Mutations in a minibinder against an actinomycete acylphosphatase

The starting design is an 85-residue helical minibinder that rests its third and fourth helices against an acylphosphatase from Actinomycetes. All structures and binding effects described here come from computation, and none has been measured.

Target sequence: MIRRRVVVSGRVQGVFFRDTCRREAHAAGVTGWVRNLADGTVEAAFEGSPDAVDRMVKWTRKGPPDAVVYDTTVTDEPPEGADTFTVLPTPR

Starting binder sequence: MSLKKALKKLKEKLSKLKKHEKLKEKIFKILDKMEDLFSPKTQEKIVEKALEHSKNFDEDDLKEMYMYFKFQVEKREKELEKEKQ

A model of the two together, with the target as the first chain:
Amino acid sequence: MIRRRVVVSGRVQGVFFRDTCRREAHAAGVTGWVRNLADGTVEAAFEGSPDAVDRMVKWTRKGPPDAVVYDTTVTDEPPEGADTFTVLPTPR
Amino acid sequence: MSLKKALKKLKEKLSKLKKHEKLKEKIFKILDKMEDLFSPKTQEKIVEKALEHSKNFDEDDLKEMYMYFKFQVEKREKELEKEKQ
């Protein structure tokens, strides 16, 4: 089990990034969360097998069909034992 | 599903919401604008995609829906401007 945090920049809000991400995570067997940030980026945490998390990170570099992804920043984190994948509200 | 059915479904879900009146107004207004810009078939697809991705119809879903519709309108307006030039 590994965990990765991503921050995705580009035209990534208003394109159903979060709901599409949730669907992709469920299909890959990945837990964690996704949310919009106030600066216009999308942030997510992915926890699961190395192969499943790699597929999720790879997916975020393209996003849903209407997205234009400029960059995906990836950080390794210790697993937290997440058991579901959720869409979180925008902080602030 | 027809455009009429898709719009009815969306409008019924929005009308059940007791909050977010300004955001609902923006959505209704941009739906009206879409009638002038898109064929019925294209409007239907846009509305159906928004319905598909809006799980809870909370504030975040409504903001995403509005931004999605706005993006489609902006893209279409740019296409029409190119066709005139």

From helix 3 of the binder, Lys49 and His53 lie against target Phe16. Lys49 also pairs with target Asp66, His53 hydrogen-bonds to Asp19, and Glu52 pairs with Arg23. From helix 4, Glu64 meets the target's Gly14–Phe16 loop and, like Asp60, pairs with Arg18. Further along that helix, Met67 touches target Gln13 and Gly14, Tyr68 touches Phe16, and Phe71 touches Arg11 and Asp66, while Glu74 and Lys75 form salt bridges with Arg11 and Asp66, respectively.

Mutations are always in the binder. Each design is made from, and compared with, the best one so far, called the reference.

(1) Glu64Ile makes the predicted affinity much lower. In the reference, Glu64 hydrogen-bonds to the backbone of target Gly14, Val15 and Phe16, packs against Gly14 and Phe16, and forms a salt bridge with Arg18. With isoleucine, the binder cannot be placed reliably. A hydrocarbon side chain offers neither hydrogen bonds nor charge, so the mutation probably removes an anchor. It is discarded.

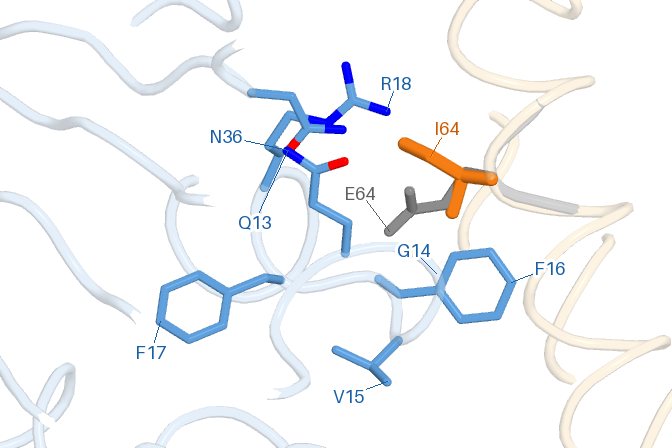
Glu64Ile, overlaid on the reference pose beside target Gln13–Arg18 and Asn36, with the old side chain in gray, the new one in orange and target residues in blue. Throughout, dashed lines are the polar contacts of just the one model drawn; the text goes by what most predictions agree on, which may be fewer bonds.

(2) With Lys49Glu, the modelled interaction gets weaker. This helix 3 position still packs against target Phe16, but its salt bridge with Asp66 is gone. Placing a negative charge near that aspartate is a likely cost. The reference keeps its lysine.

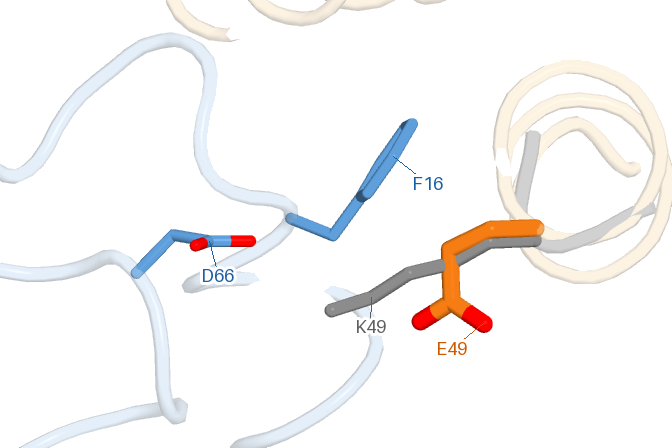
Lys49Glu with target Phe16 and Asp66.

(3) Glu52Pro and Met65Arg together give a much lower predicted affinity. The complex no longer has a dependable pose. Glu52 holds target Arg23 through packing, a salt bridge and a backbone hydrogen bond, whereas Met65 in helix 4 only grazes Phe16. Proline could distort helix 3, and arginine could be unwelcome near the aromatic ring, but their effects cannot be separated. Neither is kept.

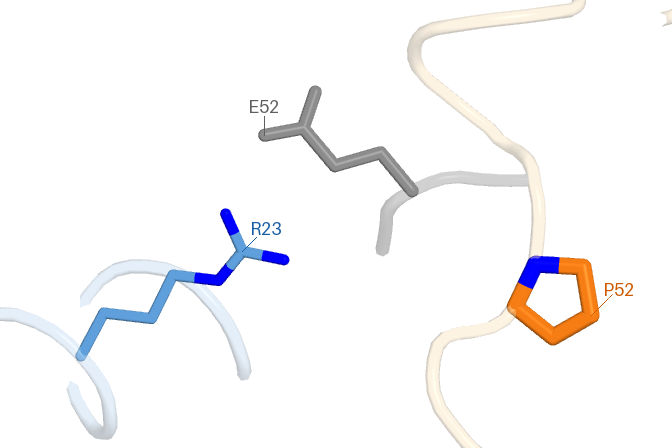
Glu52Pro near target Arg23, superimposed on the reference pose.

(4) Predicted affinity is higher for Lys63Glu combined with Tyr68Phe, both in helix 4. Position 63 has no lasting contact with the target as either residue, and position 68 packs against target Phe16 before and after. Losing the hydroxyl may suit that nonpolar contact, and the added negative charge may suit an arginine-rich surface. The contacts do not show which matters. This design becomes the reference.

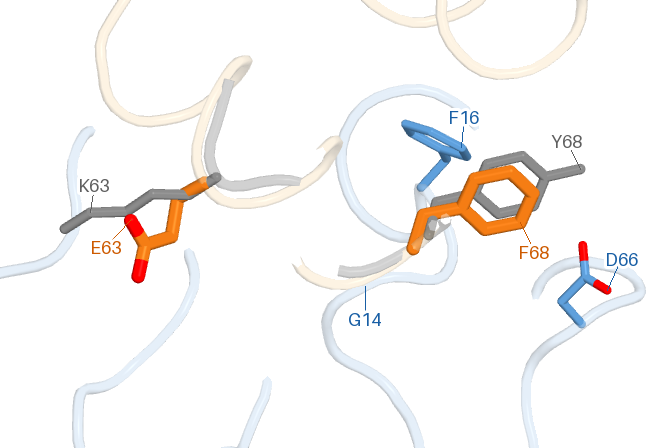
Tyr68Phe and Lys63Glu, shown with target Gly14, Phe16 and Asp66.

(5) The modelled interaction gets much weaker with Ala50Glu. Ala50, in helix 3, only brushes target Phe16, yet the glutamate variant has no reliable placement. A longer, charged side chain may be hard to accommodate so close to the ring. Alanine stays.

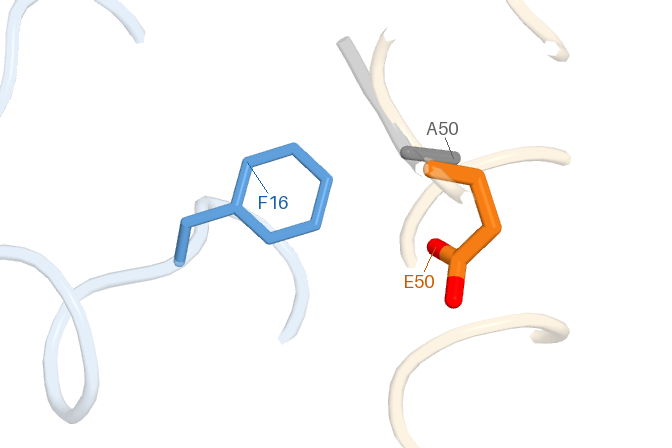
Ala50Glu beside target Phe16.

(6) Ala50Phe leaves the predicted affinity far lower. The new ring does pack against target Phe16, but binder Glu52 loses its salt bridge with Arg23 and binder Met67 loses contact with Gly14. Since both a charged and a nonpolar replacement fare badly, size is the likely problem: extra bulk here may displace the surrounding interface. The mutation is dropped.

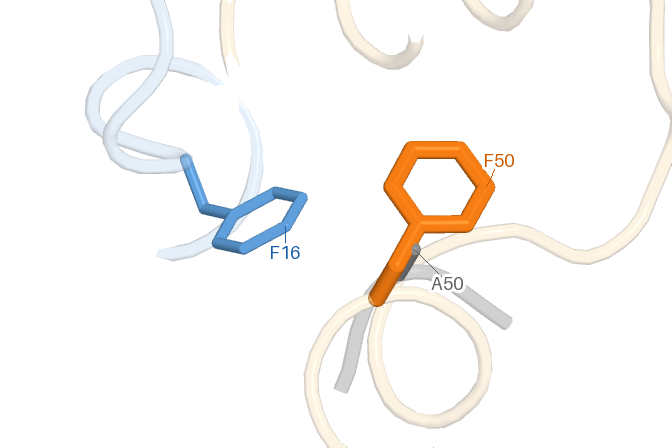
Ala50Phe beside target Phe16.

(7) When Ala50Phe is paired with Phe71Tyr, the modelled interaction gets much weaker than in the reference. Phe50 again meets target Phe16, and the bridge from binder Glu52 to Arg23 is again lost. Tyr71, in helix 4, packs against target Arg11 as phenylalanine does. New contacts reach the target's C-terminal tail, with binder Glu59 pairing with Arg92 and binder Asp60 hydrogen-bonding to Thr90, but they do not compensate. Ala50Phe alone already causes a large decline, so little can be said about the tyrosine. Both are discarded.

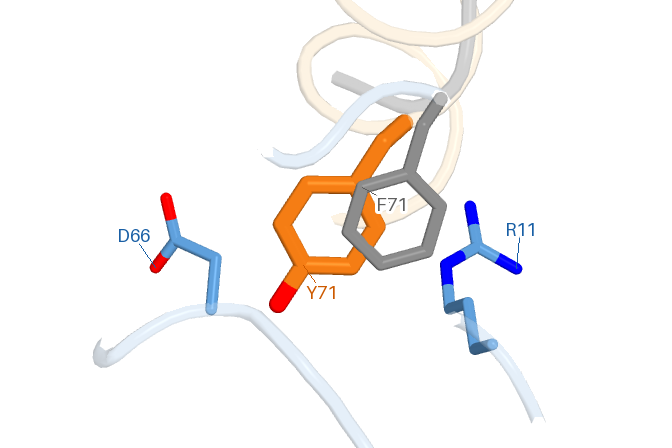
Phe71Tyr with target Arg11 and Asp66.

(8) Predicted affinity is much lower with Glu59Asp and Met67Val, both in helix 4. No trustworthy pose emerges. In the reference, Glu59 makes no persistent target contact, while Met67 lies against target Gln13 and Gly14. Valine has less reach than methionine, and both new residues favor helices less than those they replace. Either mutation could contribute, and neither is carried forward.

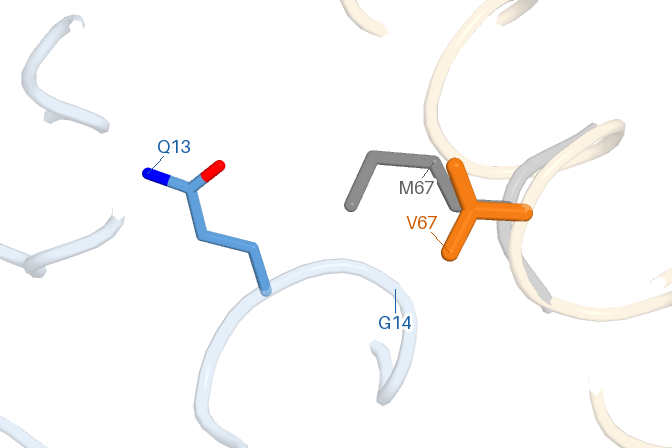
Met67Val with target Gln13 and Gly14.

(9) Glu52Gln leaves the predicted affinity about the same. Glutamine keeps the backbone hydrogen bond to target Arg23 but gives up the salt bridge and packing. Meanwhile, binder Phe71 gains contact with Gly14, and binder Lys55 is no longer close to the like-charged Arg23. The charge at position 52 thus appears dispensable, or its loss is offset, which suggests that the broken bridge alone does not explain the Ala50Phe results. The reference retains glutamate.

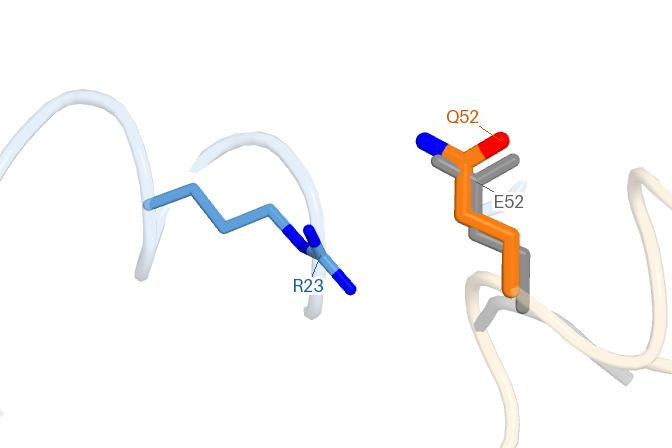
Glu52Gln beside target Arg23.

(10) Glu64Ile, now on the background containing Glu63 and Phe68, makes the modelled interaction much weaker. As before, the pose becomes unreliable without the carboxylate that engages the target's Gly14–Phe16 backbone and Arg18. The repeat supports an anchoring role for Glu64, which remains in place.

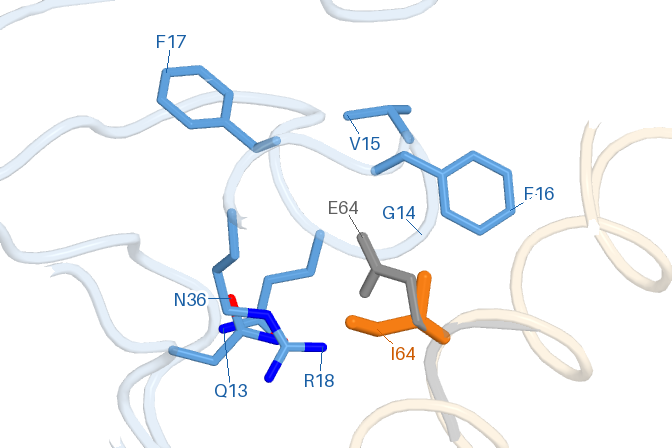
Glu64Ile overlaid on the reference pose, with target Gln13–Arg18 and Asn36.

(11) With Lys55Arg, the modelled interaction gets stronger. Lys55, in the loop between helices 3 and 4, sits near the positive charges of target Arg22 and Arg23. Arg55 remains near only Arg22 and now packs against it. The flat guanidinium groups of arginines can stack despite their shared charge, which may account for the gain, along with less repulsion from Arg23. Arg55 enters the reference.

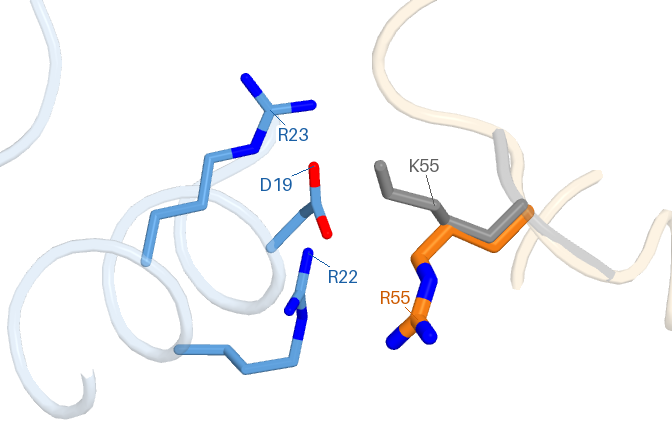
Lys55Arg with target Asp19, Arg22 and Arg23.

(12) Asp60His gives a much lower predicted affinity. Histidine at this helix 4 position preserves a backbone hydrogen bond to target Arg18 and adds packing against Val87 and Pro89, but loses the salt bridge with Arg18. The charge pair seems to be worth more than the added contact near the target's C-terminus. Aspartate is retained.

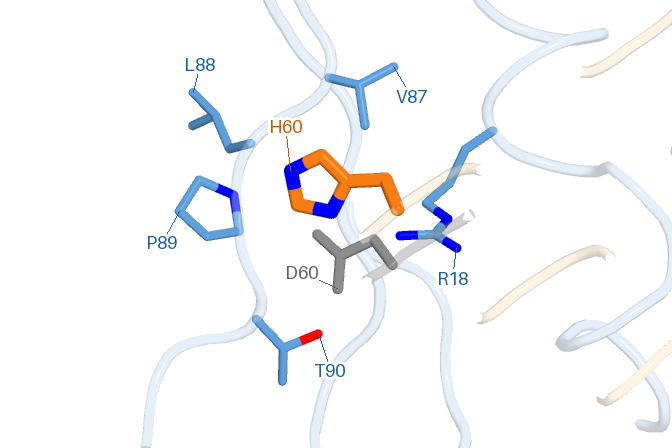
Asp60His with target Arg18 and Val87–Thr90.

(13) Predicted affinity is higher with Phe71Ile. Isoleucine keeps the packing against target Arg11 and also touches Gly14, although binder Lys75 now lies near the like-charged Arg11. A compact, branched side chain may fit this loop better than a ring does. The design becomes the reference.

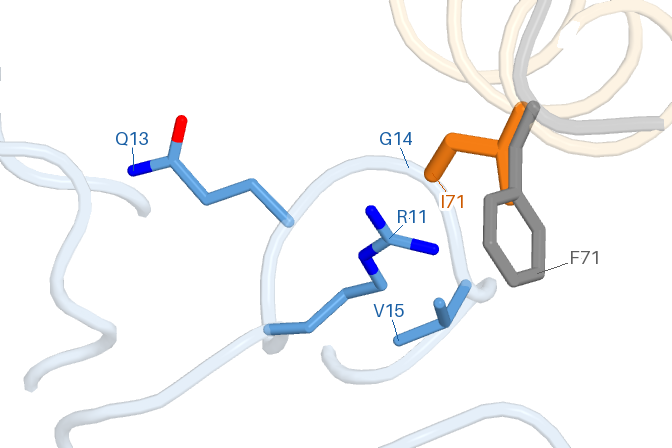
Phe71Ile with target Arg11, Gln13, Gly14 and Val15.

(14) Lys49Tyr makes the modelled interaction stronger. Tyrosine packs against target Phe16 but cannot form the salt bridge with Asp66. The surrounding contacts shift: binder Ala50 now packs against Phe16, His53 reaches Arg23, and the backbone of Phe68 hydrogen-bonds to that of Gly14. Binder Met67 loses Gln13 and Gly14, and Ile71 loses Gly14. An aromatic partner for Phe16 plausibly outweighs these losses. Because Lys49Glu removes the same bridge with the opposite result, its penalty probably reflects the acidic replacement more than the missing bridge. Tyr49 is carried forward.

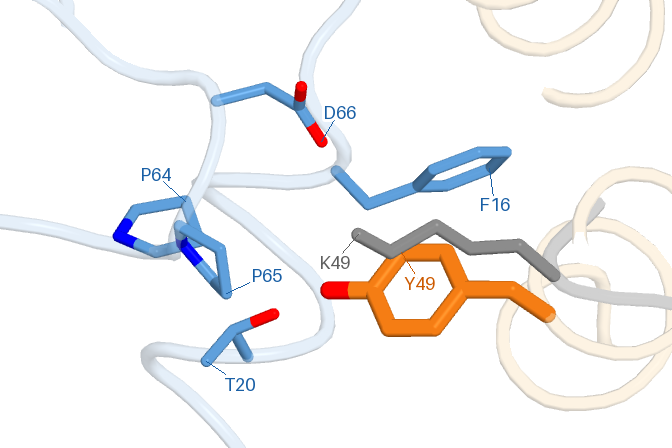
Lys49Tyr with target Phe16, Thr20, Pro64, Pro65 and Asp66.

(15) Under Asp32Glu and Lys70Glu, the modelled interaction is essentially unchanged. Neither position, in helices 2 and 4 respectively, has a sustained target contact before or after. Binder Met67 regains target Gln13 and Gly14, and Ile71 regains Gly14, with no evident benefit. The reference stays as it is.

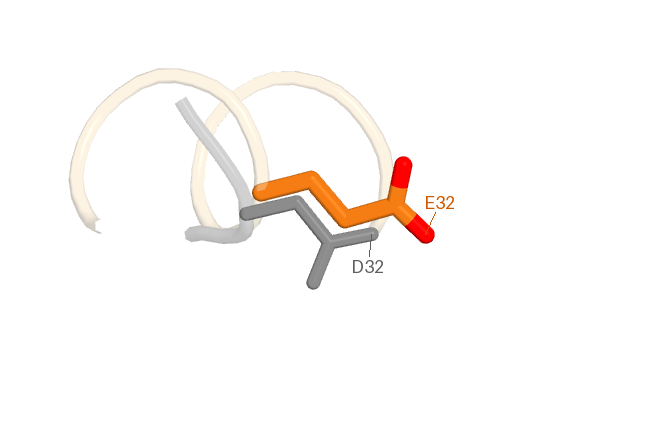
Asp32Glu, with no target residue close enough to be drawn.

(16) Met65Ile together with Phe68Met yields a far lower predicted affinity. Position 65 makes only glancing contact with target Phe16 in either form. Met68 still packs against Phe16 but lacks the contact with Asp66 and the backbone hydrogen bond to Gly14 that Phe68 makes. A rigid ring may seat helix 4 better than a flexible chain, though the branched Ile65 could also be responsible. Both mutations are dropped.

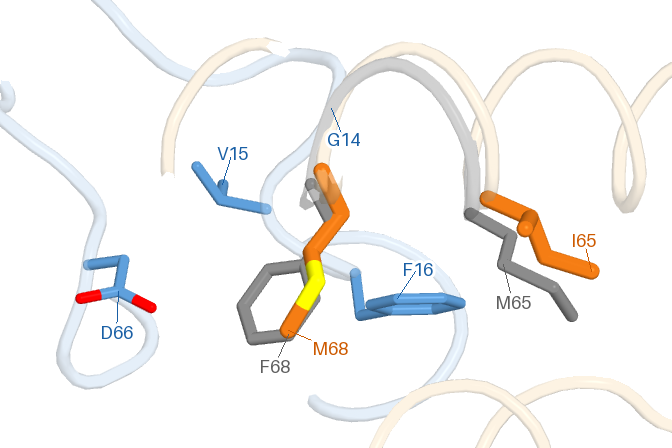
Phe68Met and Met65Ile with target Gly14, Val15, Phe16 and Asp66.

(17) His20Tyr has no appreciable effect on predicted affinity. This loop position makes no regular contact with the target as either residue, which is consistent with the result. Histidine remains.

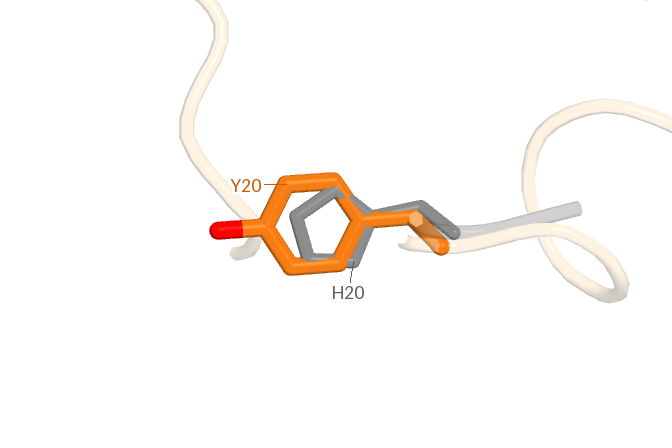
His20Tyr, with no target residue within drawing range.

The best design overall is design 14, which carries Lys49Tyr, Lys55Arg, Lys63Glu, Tyr68Phe and Phe71Ile. Its predicted affinity is much higher than that of the starting design, and its interface is modelled with confidence.

Final binder sequence: MSLKKALKKLKEKLSKLKKHEKLKEKIFKILDKMEDLFSPKTQEKIVEYALEHSRNFDEDDLEEMYMFFKIQVEKREKELEKEKQ

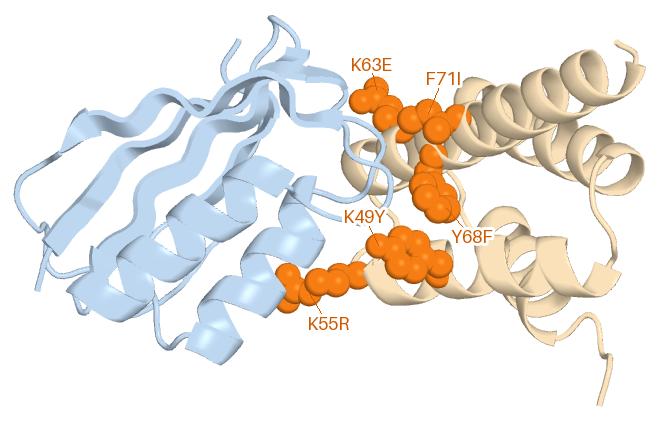
The final complex, with the target in pale blue, the binder in pale orange and the side chains that differ from the start as orange spheres.

Against this target, the predictions favor acidic anchors beside a close-fitting shell around Phe16. Binder Glu64 supplies a carboxylate to the target's Gly14–Phe16 backbone and Arg18, and binder Asp60 provides a second charge partner for Arg18. The shell consists of binder Tyr49, His53 and Phe68, with a small residue, alanine, at position 50. Isoleucine is preferred to phenylalanine at 71, against target Arg11, and arginine to lysine at 55, against target Arg22. Position 52 accepts glutamate or glutamine beside target Arg23. Binder Gln72 and Lys75 provide polar partners for target Asp66, although neither position is varied here.

The predictions disfavor replacing either acidic anchor, enlarging position 50, or putting an acid at 49. They also argue for caution with Pro52, Asp59, Arg65, Ile65, Val67 and Met68 in the binder, although each appears only alongside a second mutation. Added contacts with the target's C-terminal region do not make up for losses at the main site in these models.